# Editing a nanobody against a Fic family protein

A lone tryptophan, the only one in the target chain, sits in a helix among the largely hydrophobic side chains of this binding site. The target is a Fic family protein from Bacteroidaceae, possibly just one domain of it, and the binder is a nanobody. All structures and binding effects described here are computed, and none is measured.

Target: MKDSYTPSHTPSDDDFTSSHDEIQNKSDIMTPQDKVFEFCKSPKSIVEIAEMLGVNDRRWVRKKYIAPFIGIKLQMTIPDEPNSQNQKYVSIEK

Starting nanobody: QVQLVESGGGLVQAEGSLRLSCLVSGDISLKGPMGWYRQAPGKQREFVARIGFFDRLEYADSVRGRFTISKDNSKKTLYLQMGSLQPEDTAVYYCRLDALDDYWGQGTQVTVSS

Modelled complex:
């Protein structure tokens, strides 16, 4: 699975399927992308997103869960200044 | 190292009350969903209660109106106030923090006698 590294946490390689004896209810399982989408239904900074995920490496979070989804599931609140210290991300809803 | 430790379980008579606590230690915030699950002997672990994003509360139908979930971010503690307990509530109760990965506690036994 290891196309990227999470500095604060490394998931088990095999036991993740058995961490849910039987994955029977999809409402109990959110992917990390689903969590970011739901969390960002109000605007969130990169710091807030990383804190929600429990990840210290903010650049990794942006690379993995924010940048690929800009214009698809997320939008910037300050698109003219991508590196703004005040930048936030908000989910694109219907 | 993130650890979740439940406490507050024990033996209680039917119609009694208990409050469970889940202390979260380690370098992690409580901004992700958190909740309680339980597992009775011979059964699958089942959902009990959750605090989701924007502090939205969700309860299993079997406990709605009897149980109350809450948290204290300053103490990094999740609570479950259980009232009107019945023998069917007998189980090991587990705390969960839903971050990039899931974190679970070791569980605390609740036994409700008739």
């Amino acid at each position: 699975m290891k196309d990227s590294y999470t500095p604060s946490h490394t998931p088990s390689d095999d036991d993740f399927t058995s961490s849910h004896d039987e994955i029977q209810n999809k409402s109990d399982i959110m992917t990390p992308q689903d969590k970011v989408f739901e969390f960002c239904k109000s605007p969130k900074s990169i710091v807030e997103i990383a804190e929600m995920l429990g990840v210290n490496d903010r650049r990794w979070v942006r690379k993995k869960y924010i940048a690929p989804f800009i214009g698809i599931k997320l939008q910037m609140t300050i698109p003219d200044e991508p590196n703004s210290q005040n930048q936030k991300y908000v989910s694109i809803e219907k | 190292q993130v650890q979740l430790v439940e406490s507050g379980g024990g033996l209680v008579q039917a119609e009694g009350s208990l409050r469970l606590s889940c202390l979260v230690s380690g370098d992690i915030s409580l901004k992700g969903p958190m909740g309680w699950y339980r597992q009775a002997p011979g059964k699958q672990r089942e959902f009990v209660a959750r605090i989701g994003f924007f502090d939205r509360l969700e309860y299993a139908d079997s406990v709605r109106g009897r149980f109350t979930i809450s948290k204290d971010n300053s103490k990094k503690t999740l609570y479950l106030q259980m009232g009107s307990l019945q023998p069917e509530d007998t189980a090991v109760y587990y705390c969960r923090l839903d971050a990039l990965d899931d974190y679970w506690g070791q569980g605390t036994q609740v036994t409700v006698s008739s």

Residues are numbered sequentially along each chain, without an antibody numbering scheme. Initially, the binder's Leu100 nestles against the target's Trp60, Pro32, Leu53, Val55 and Tyr65. Each trial edits the best design so far and is compared with it.

## Trial 1: G52Y

The binder's Gly52, in CDR2, has no lasting target contact, so what happens with tyrosine there?

The edit is expected to hurt and is dropped. No reliable binding pose emerges, perhaps because the loop needs glycine's small size or flexibility.

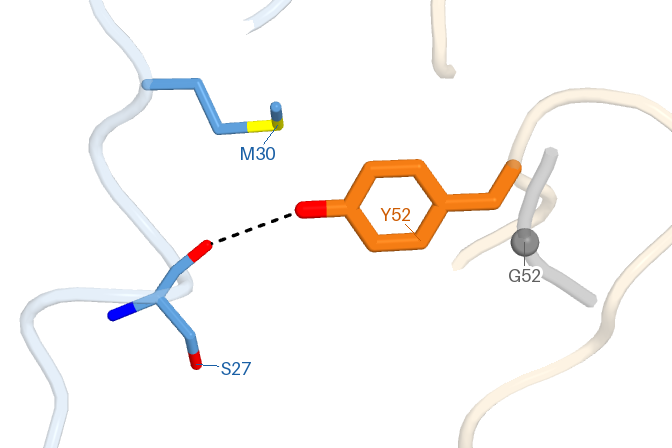
G52Y near the target's Ser27 and Met30, with the old side chain gray, the new one orange and target residues blue. Here and below, any dashes link polar atoms that lie close in one sampled model; the text follows the consensus of the predictions, so the two can differ.

## Trial 2: G32E

How does glutamate fare in place of CDR1's Gly32, which only grazes the target's Met52?

It is predicted to be highly damaging and is discarded. The complex becomes uncertain; a long, charged side chain may fit poorly beside the hydrophobic methionine.

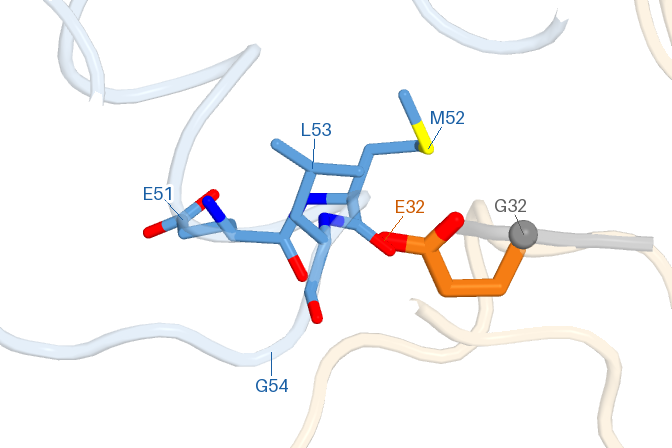
G32E, overlaid on the earlier pose, near the target's Glu51, Met52 and Leu53.

## Trial 3: F54Y and D101E

CDR2's Phe54 rests on the target's Lys41 and Ser42, while CDR3's Asp101 brushes its His9. What follows from making them tyrosine and glutamate?

The calculation favors the pair, and both are kept. The pose shifts, and Tyr54 hydrogen-bonds to the target backbone at Phe39, Lys41 and Ser42, and also to Ser42 and Lys44 side chains. Glu101 finds no stable partner. The added hydroxyl is the likelier cause, though this trial cannot separate the edits.

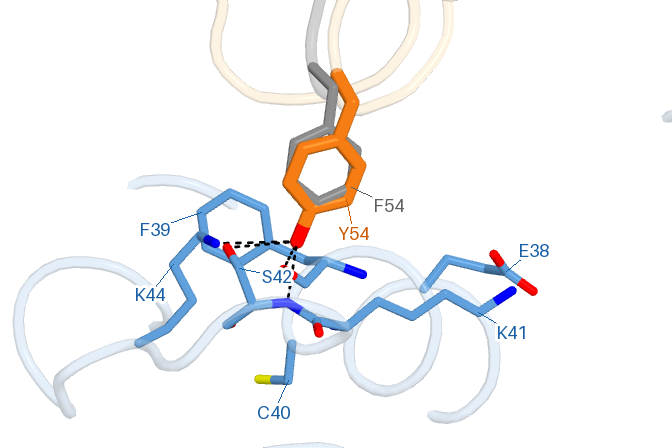
F54Y beside the target's Phe39, Lys41, Ser42 and Lys44.

## Trial 4: G52Y

With the binder's Gly52 still lacking a steady contact, how does tyrosine do in the updated design?

It is strongly disfavored by the calculation, so glycine stays. No dependable pose appears, again suggesting that the loop cannot accommodate the ring.

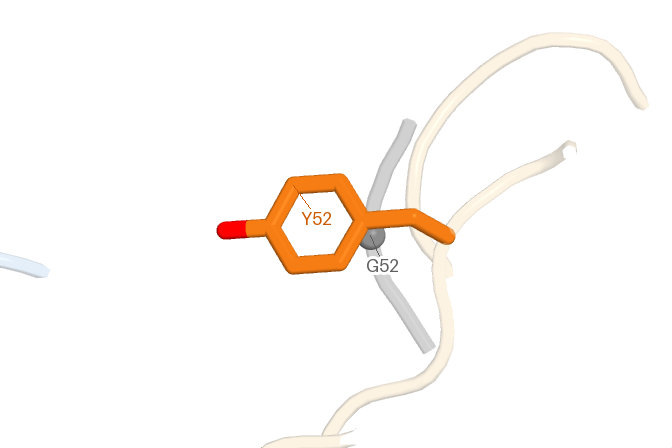
G52Y overlaid on the earlier pose, with no target residue close enough to draw.

## Trial 5: F53M and Y54K

In CDR2, Phe53 lies against the target's Lys35, Glu38, Phe39 and Met52, and Tyr54 hydrogen-bonds around its Ser42. What if they become methionine and lysine?

The pair is expected to hurt badly and is rejected. The binder's placement becomes unreliable, and either lost ring could be responsible.

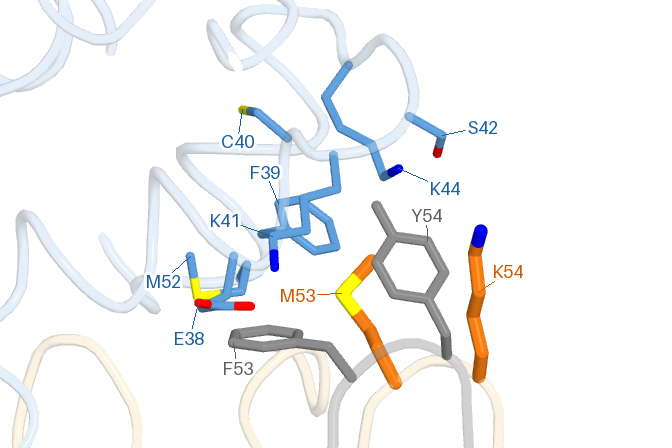
F53M and Y54K, overlaid on the earlier pose, near the target's Phe39, Ser42, Lys44 and Met52.

## Trial 6: A99E

CDR3's Ala99 hydrogen-bonds through its backbone to the target's Lys35. What does glutamate do here?

The predicted damage is severe, and alanine remains. No credible pose results. Despite the nearby lysine, the charge may be unwelcome beside the target's Met52 and Leu53.

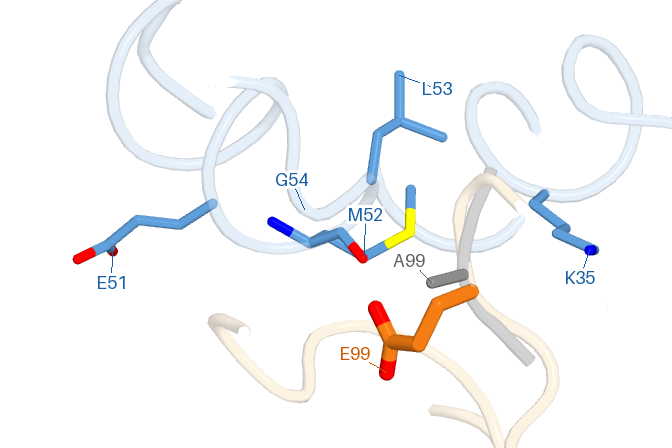
A99E, overlaid on the earlier pose, near the target's Lys35, Met52 and Leu53.

## Trial 7: F53W

How does tryptophan compare with the binder's Phe53, which packs against the target's Lys35, Glu38, Phe39 and Met52?

The calculation heavily disfavors it, and it is set aside. The pose is uncertain, possibly because the double ring is too large for this niche.

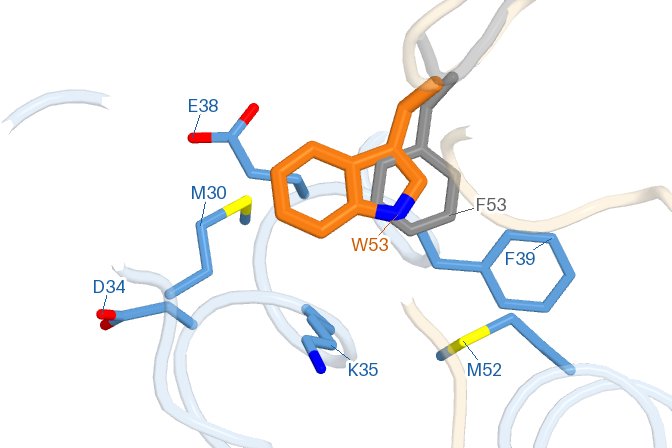
F53W, overlaid on the earlier pose, among the target's Lys35, Glu38, Phe39 and Met52.

## Trial 8: F53M

And what about methionine alone at binder position 53, facing those same target residues?

This too is expected to hurt greatly, so Phe53 stays. No trustworthy complex forms. With both replacements faring poorly, the site seems to select phenylalanine's shape as well as its hydrophobicity.

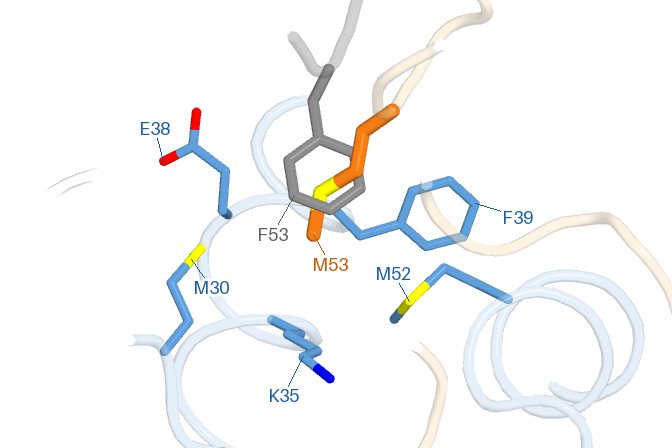
F53M among the target's Lys35, Glu38, Phe39 and Met52.

## Trial 9: K31E

CDR1's Lys31 lies along the target's Glu51 and Met52. What does reversing its charge do?

The reversal is predicted to be very damaging and is not kept. The pose becomes doubtful, plausibly through repulsion from the target's Glu48 and Glu51.

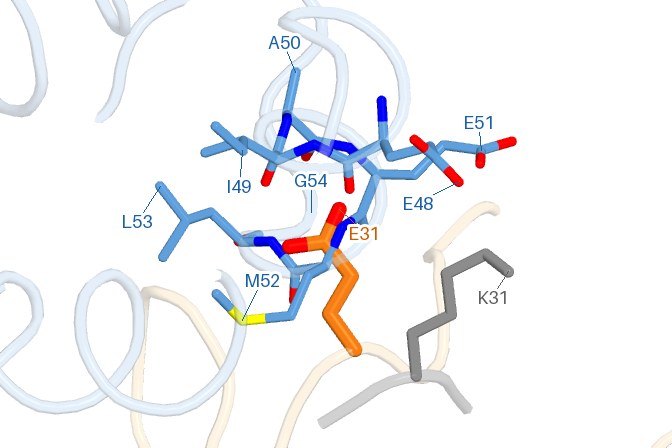
K31E, overlaid on the earlier pose, near the target's Glu48, Glu51 and Met52.

## Trial 10: Y54W

The binder's Tyr54 hydrogen-bonds to the target's Phe39, Lys41, Ser42 and Lys44. How does tryptophan fare instead?

It is sharply disfavored by the calculation, and tyrosine is retained. No firm pose is found. Tryptophan lacks the hydroxyl and probably adds more bulk than this spot accepts.

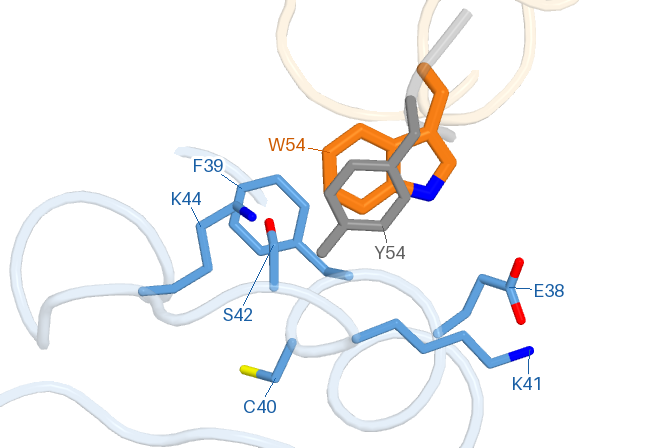
Y54W beside the target's Phe39, Lys41, Ser42 and Lys44.

## Trial 11: D102Y

CDR3's Asp102 forms a salt bridge with the target's Lys35. What comes of exchanging it for tyrosine?

The exchange is predicted to be advantageous and is carried forward. In a shifted pose, Tyr102 packs against Lys35 and hydrogen-bonds to the backbone of the target's Met30. These contacts apparently outweigh the salt bridge, whose strength water may limit.

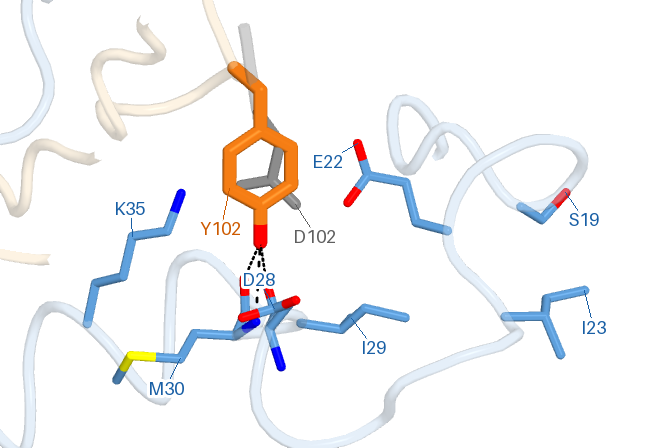
D102Y near the target's Asp28, Met30 and Lys35.

## Trial 12: G52Y

With Tyr102 in place, what does tyrosine do at the binder's Gly52, which has no consistent target partner?

It is expected to hurt considerably and is dropped. The pose moves, Tyr52 meets the target's Met30, and the binder's Ile28 meets the target's Gly54. These gains do not explain the loss; strain in the loop might.

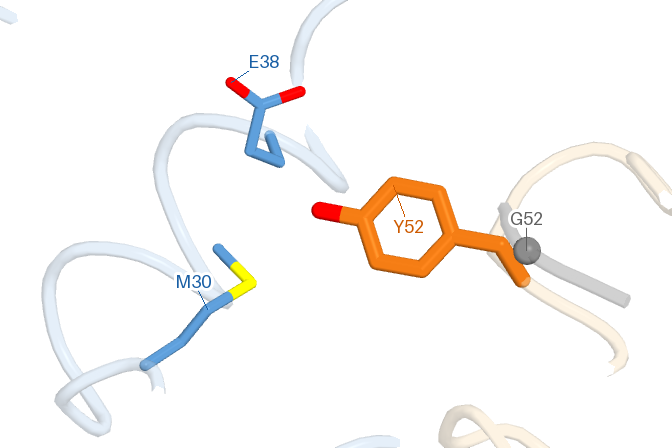
G52Y near the target's Met30 and Glu38.

## Trial 13: F53M and Y54Q

The binder's Phe53 packs around the target's Phe39, and Tyr54 hydrogen-bonds around its Ser42. How do methionine and glutamine do in their places?

The calculation strongly disfavors the pair, which is discarded. The complex is again uncertain. F53M alone did comparable predicted harm, so glutamine's own effect is unknown.

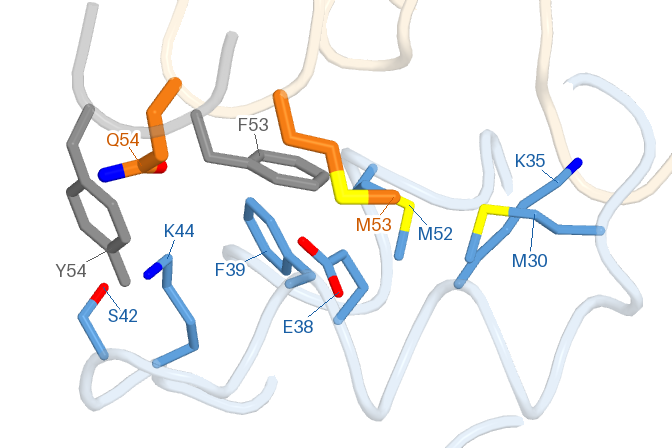
F53M and Y54Q near the target's Lys35, Phe39, Ser42 and Lys44.

## Trial 14: S29T

CDR1's Ser29 touches the target's Glu51 and hydrogen-bonds to its backbone. What does threonine's extra methyl group change?

The edit is predicted to be damaging, so serine stays. Thr29 keeps the hydrogen bond but loses the packing, perhaps because branching prevents a close approach.

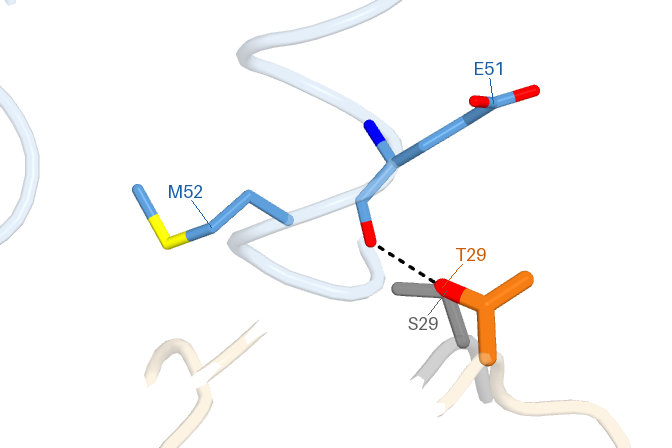
S29T beside the target's Glu51 and Met52.

## Trial 15: E101R and Y102D

In CDR3, Glu101 skims the target's Ser8 and Lys35, while Tyr102 contacts its Met30 backbone and Lys35. What happens with arginine and aspartate, respectively?

Together they are expected to hurt, and neither is kept. The pose shifts, Arg101 merely grazes Lys35, and Asp102 regains its salt bridge. Losing tyrosine fits trial 11 as an explanation, although arginine may contribute.

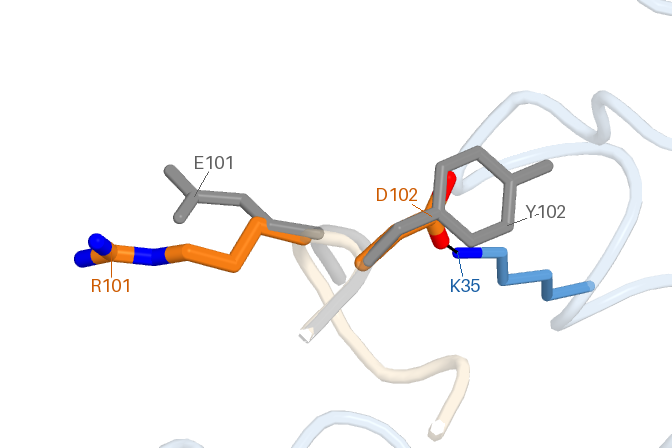
E101R and Y102D near the target's Lys35, with the old binder overlaid on the new pose.

## Trial 16: Y103M

CDR3's Tyr103 leans on the target's Tyr5. How does methionine perform there?

The calculation disfavors it by a wide margin, and Tyr103 remains. No convincing pose emerges. The ring may matter for that contact or for supporting CDR3 itself.

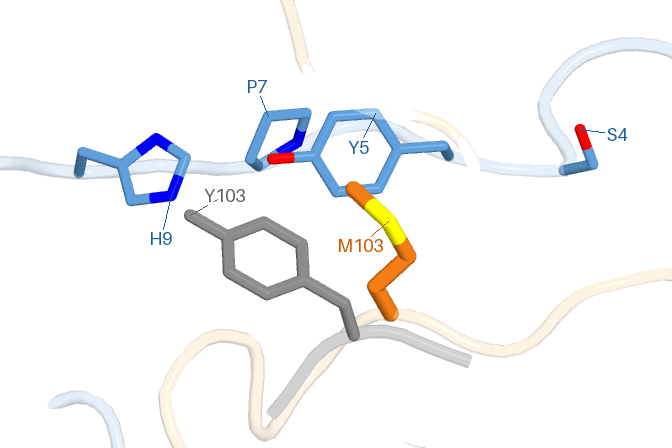
Y103M, overlaid on the earlier pose, near the target's Tyr5, Pro7 and His9.

## Trial 17: E101D

The binder's Glu101 hardly reaches the target's Ser8 and Lys35. What does returning it to aspartate do?

The edit is predicted to be tolerated, with essentially no change, and Glu101 stays. The pose shifts, Asp101 brushes Lys35, and the binder's Lys31 gains contact with the target's Phe39. This indifference suggests that F54Y drove the gain in trial 3.

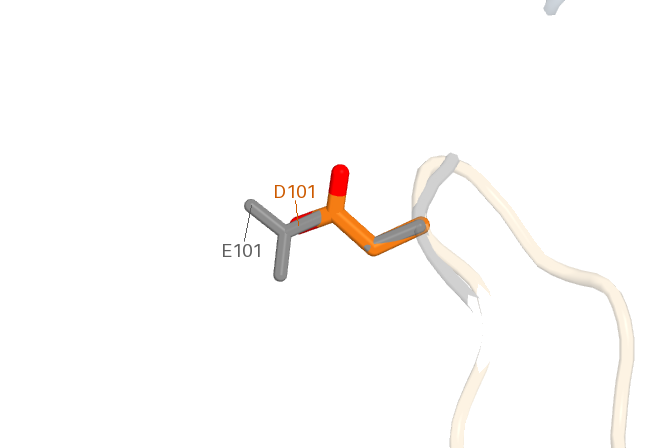
E101D, with the old binder overlaid on the new pose and no target residue close enough to draw.

## Trial 18: G32A

What does alanine do in place of the binder's Gly32, which is in faint contact with the target's Met52?

It is expected to help and is adopted. Ala32 packs against Met52, its methyl probably filling a gap unsuited to glutamate. As the pose adjusts, the binder's Ile28 reaches the target's Gly54. The binder's Asp98 gains a backbone hydrogen bond to Lys35, while Tyr102 stops packing on that lysine.

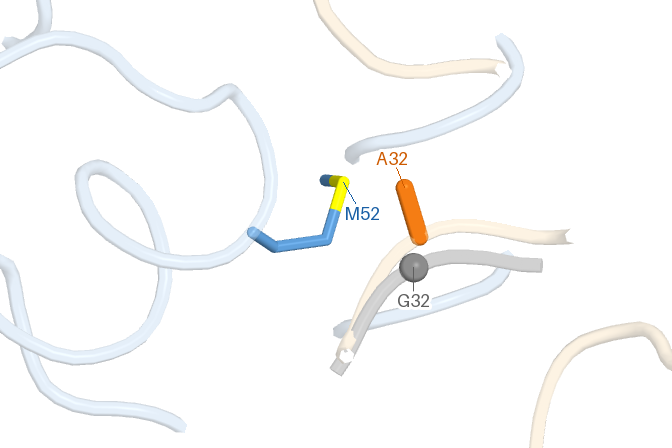
G32A beside the target's Met52.

## Trial 19: D27N and A99I

CDR1's Asp27 grazes the target's Asn56, and Ala99's backbone bonds to its Lys35. How do asparagine and isoleucine fare, respectively?

The pair is disfavored by the calculation and dropped. Asn27 has no steady partner, while Ile99 keeps the backbone bond and touches the target's Leu53. In the shifted pose, the binder's Lys31 trades the target's Glu51 for Phe39, and its Tyr37 leaves the target's Asp28. Isoleucine's bulk may displace the binder, but neither edit is isolated.

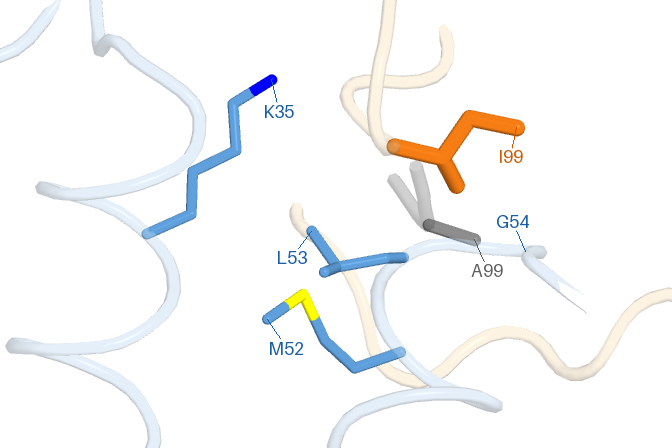
A99I near the target's Lys35, Met52 and Leu53.

## The final design

The overall best comes from trial 18 and carries G32A, F54Y, D101E and D102Y. It is predicted to bind far better than the starting nanobody, with a confidently modelled interface.

Final nanobody: QVQLVESGGGLVQAEGSLRLSCLVSGDISLKAPMGWYRQAPGKQREFVARIGFYDRLEYADSVRGRFTISKDNSKKTLYLQMGSLQPEDTAVYYCRLDALEYYWGQGTQVTVSS

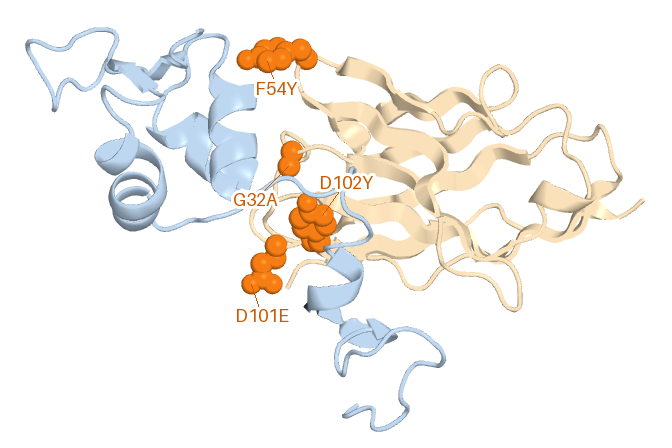
The final complex, with the target pale blue, the binder pale orange and changed side chains as orange spheres.

## What this target wants

The predictions favor phenylalanine at binder position 53, against the target's Phe39 and Met52, and tyrosines at 54 and 102, where hydroxyls can reach the target backbone. Along the target's Glu51 and Met52, they favor a compact serine at 29, lysine at 31 and a small hydrophobic alanine at 32. They also favor keeping Gly52, Ala99 and Tyr103, while position 101 accepts either acidic residue.

The binder's Leu100, in the hydrophobic patch around the target's Trp60, and Arg50, paired with the target's Asp28, persist in the model but are never varied.

The calculations argue against glutamate at binder positions 31, 32 or 99, tyrosine at 52, tryptophan at 53 or 54, methionine at 53 or 103, and threonine at 29.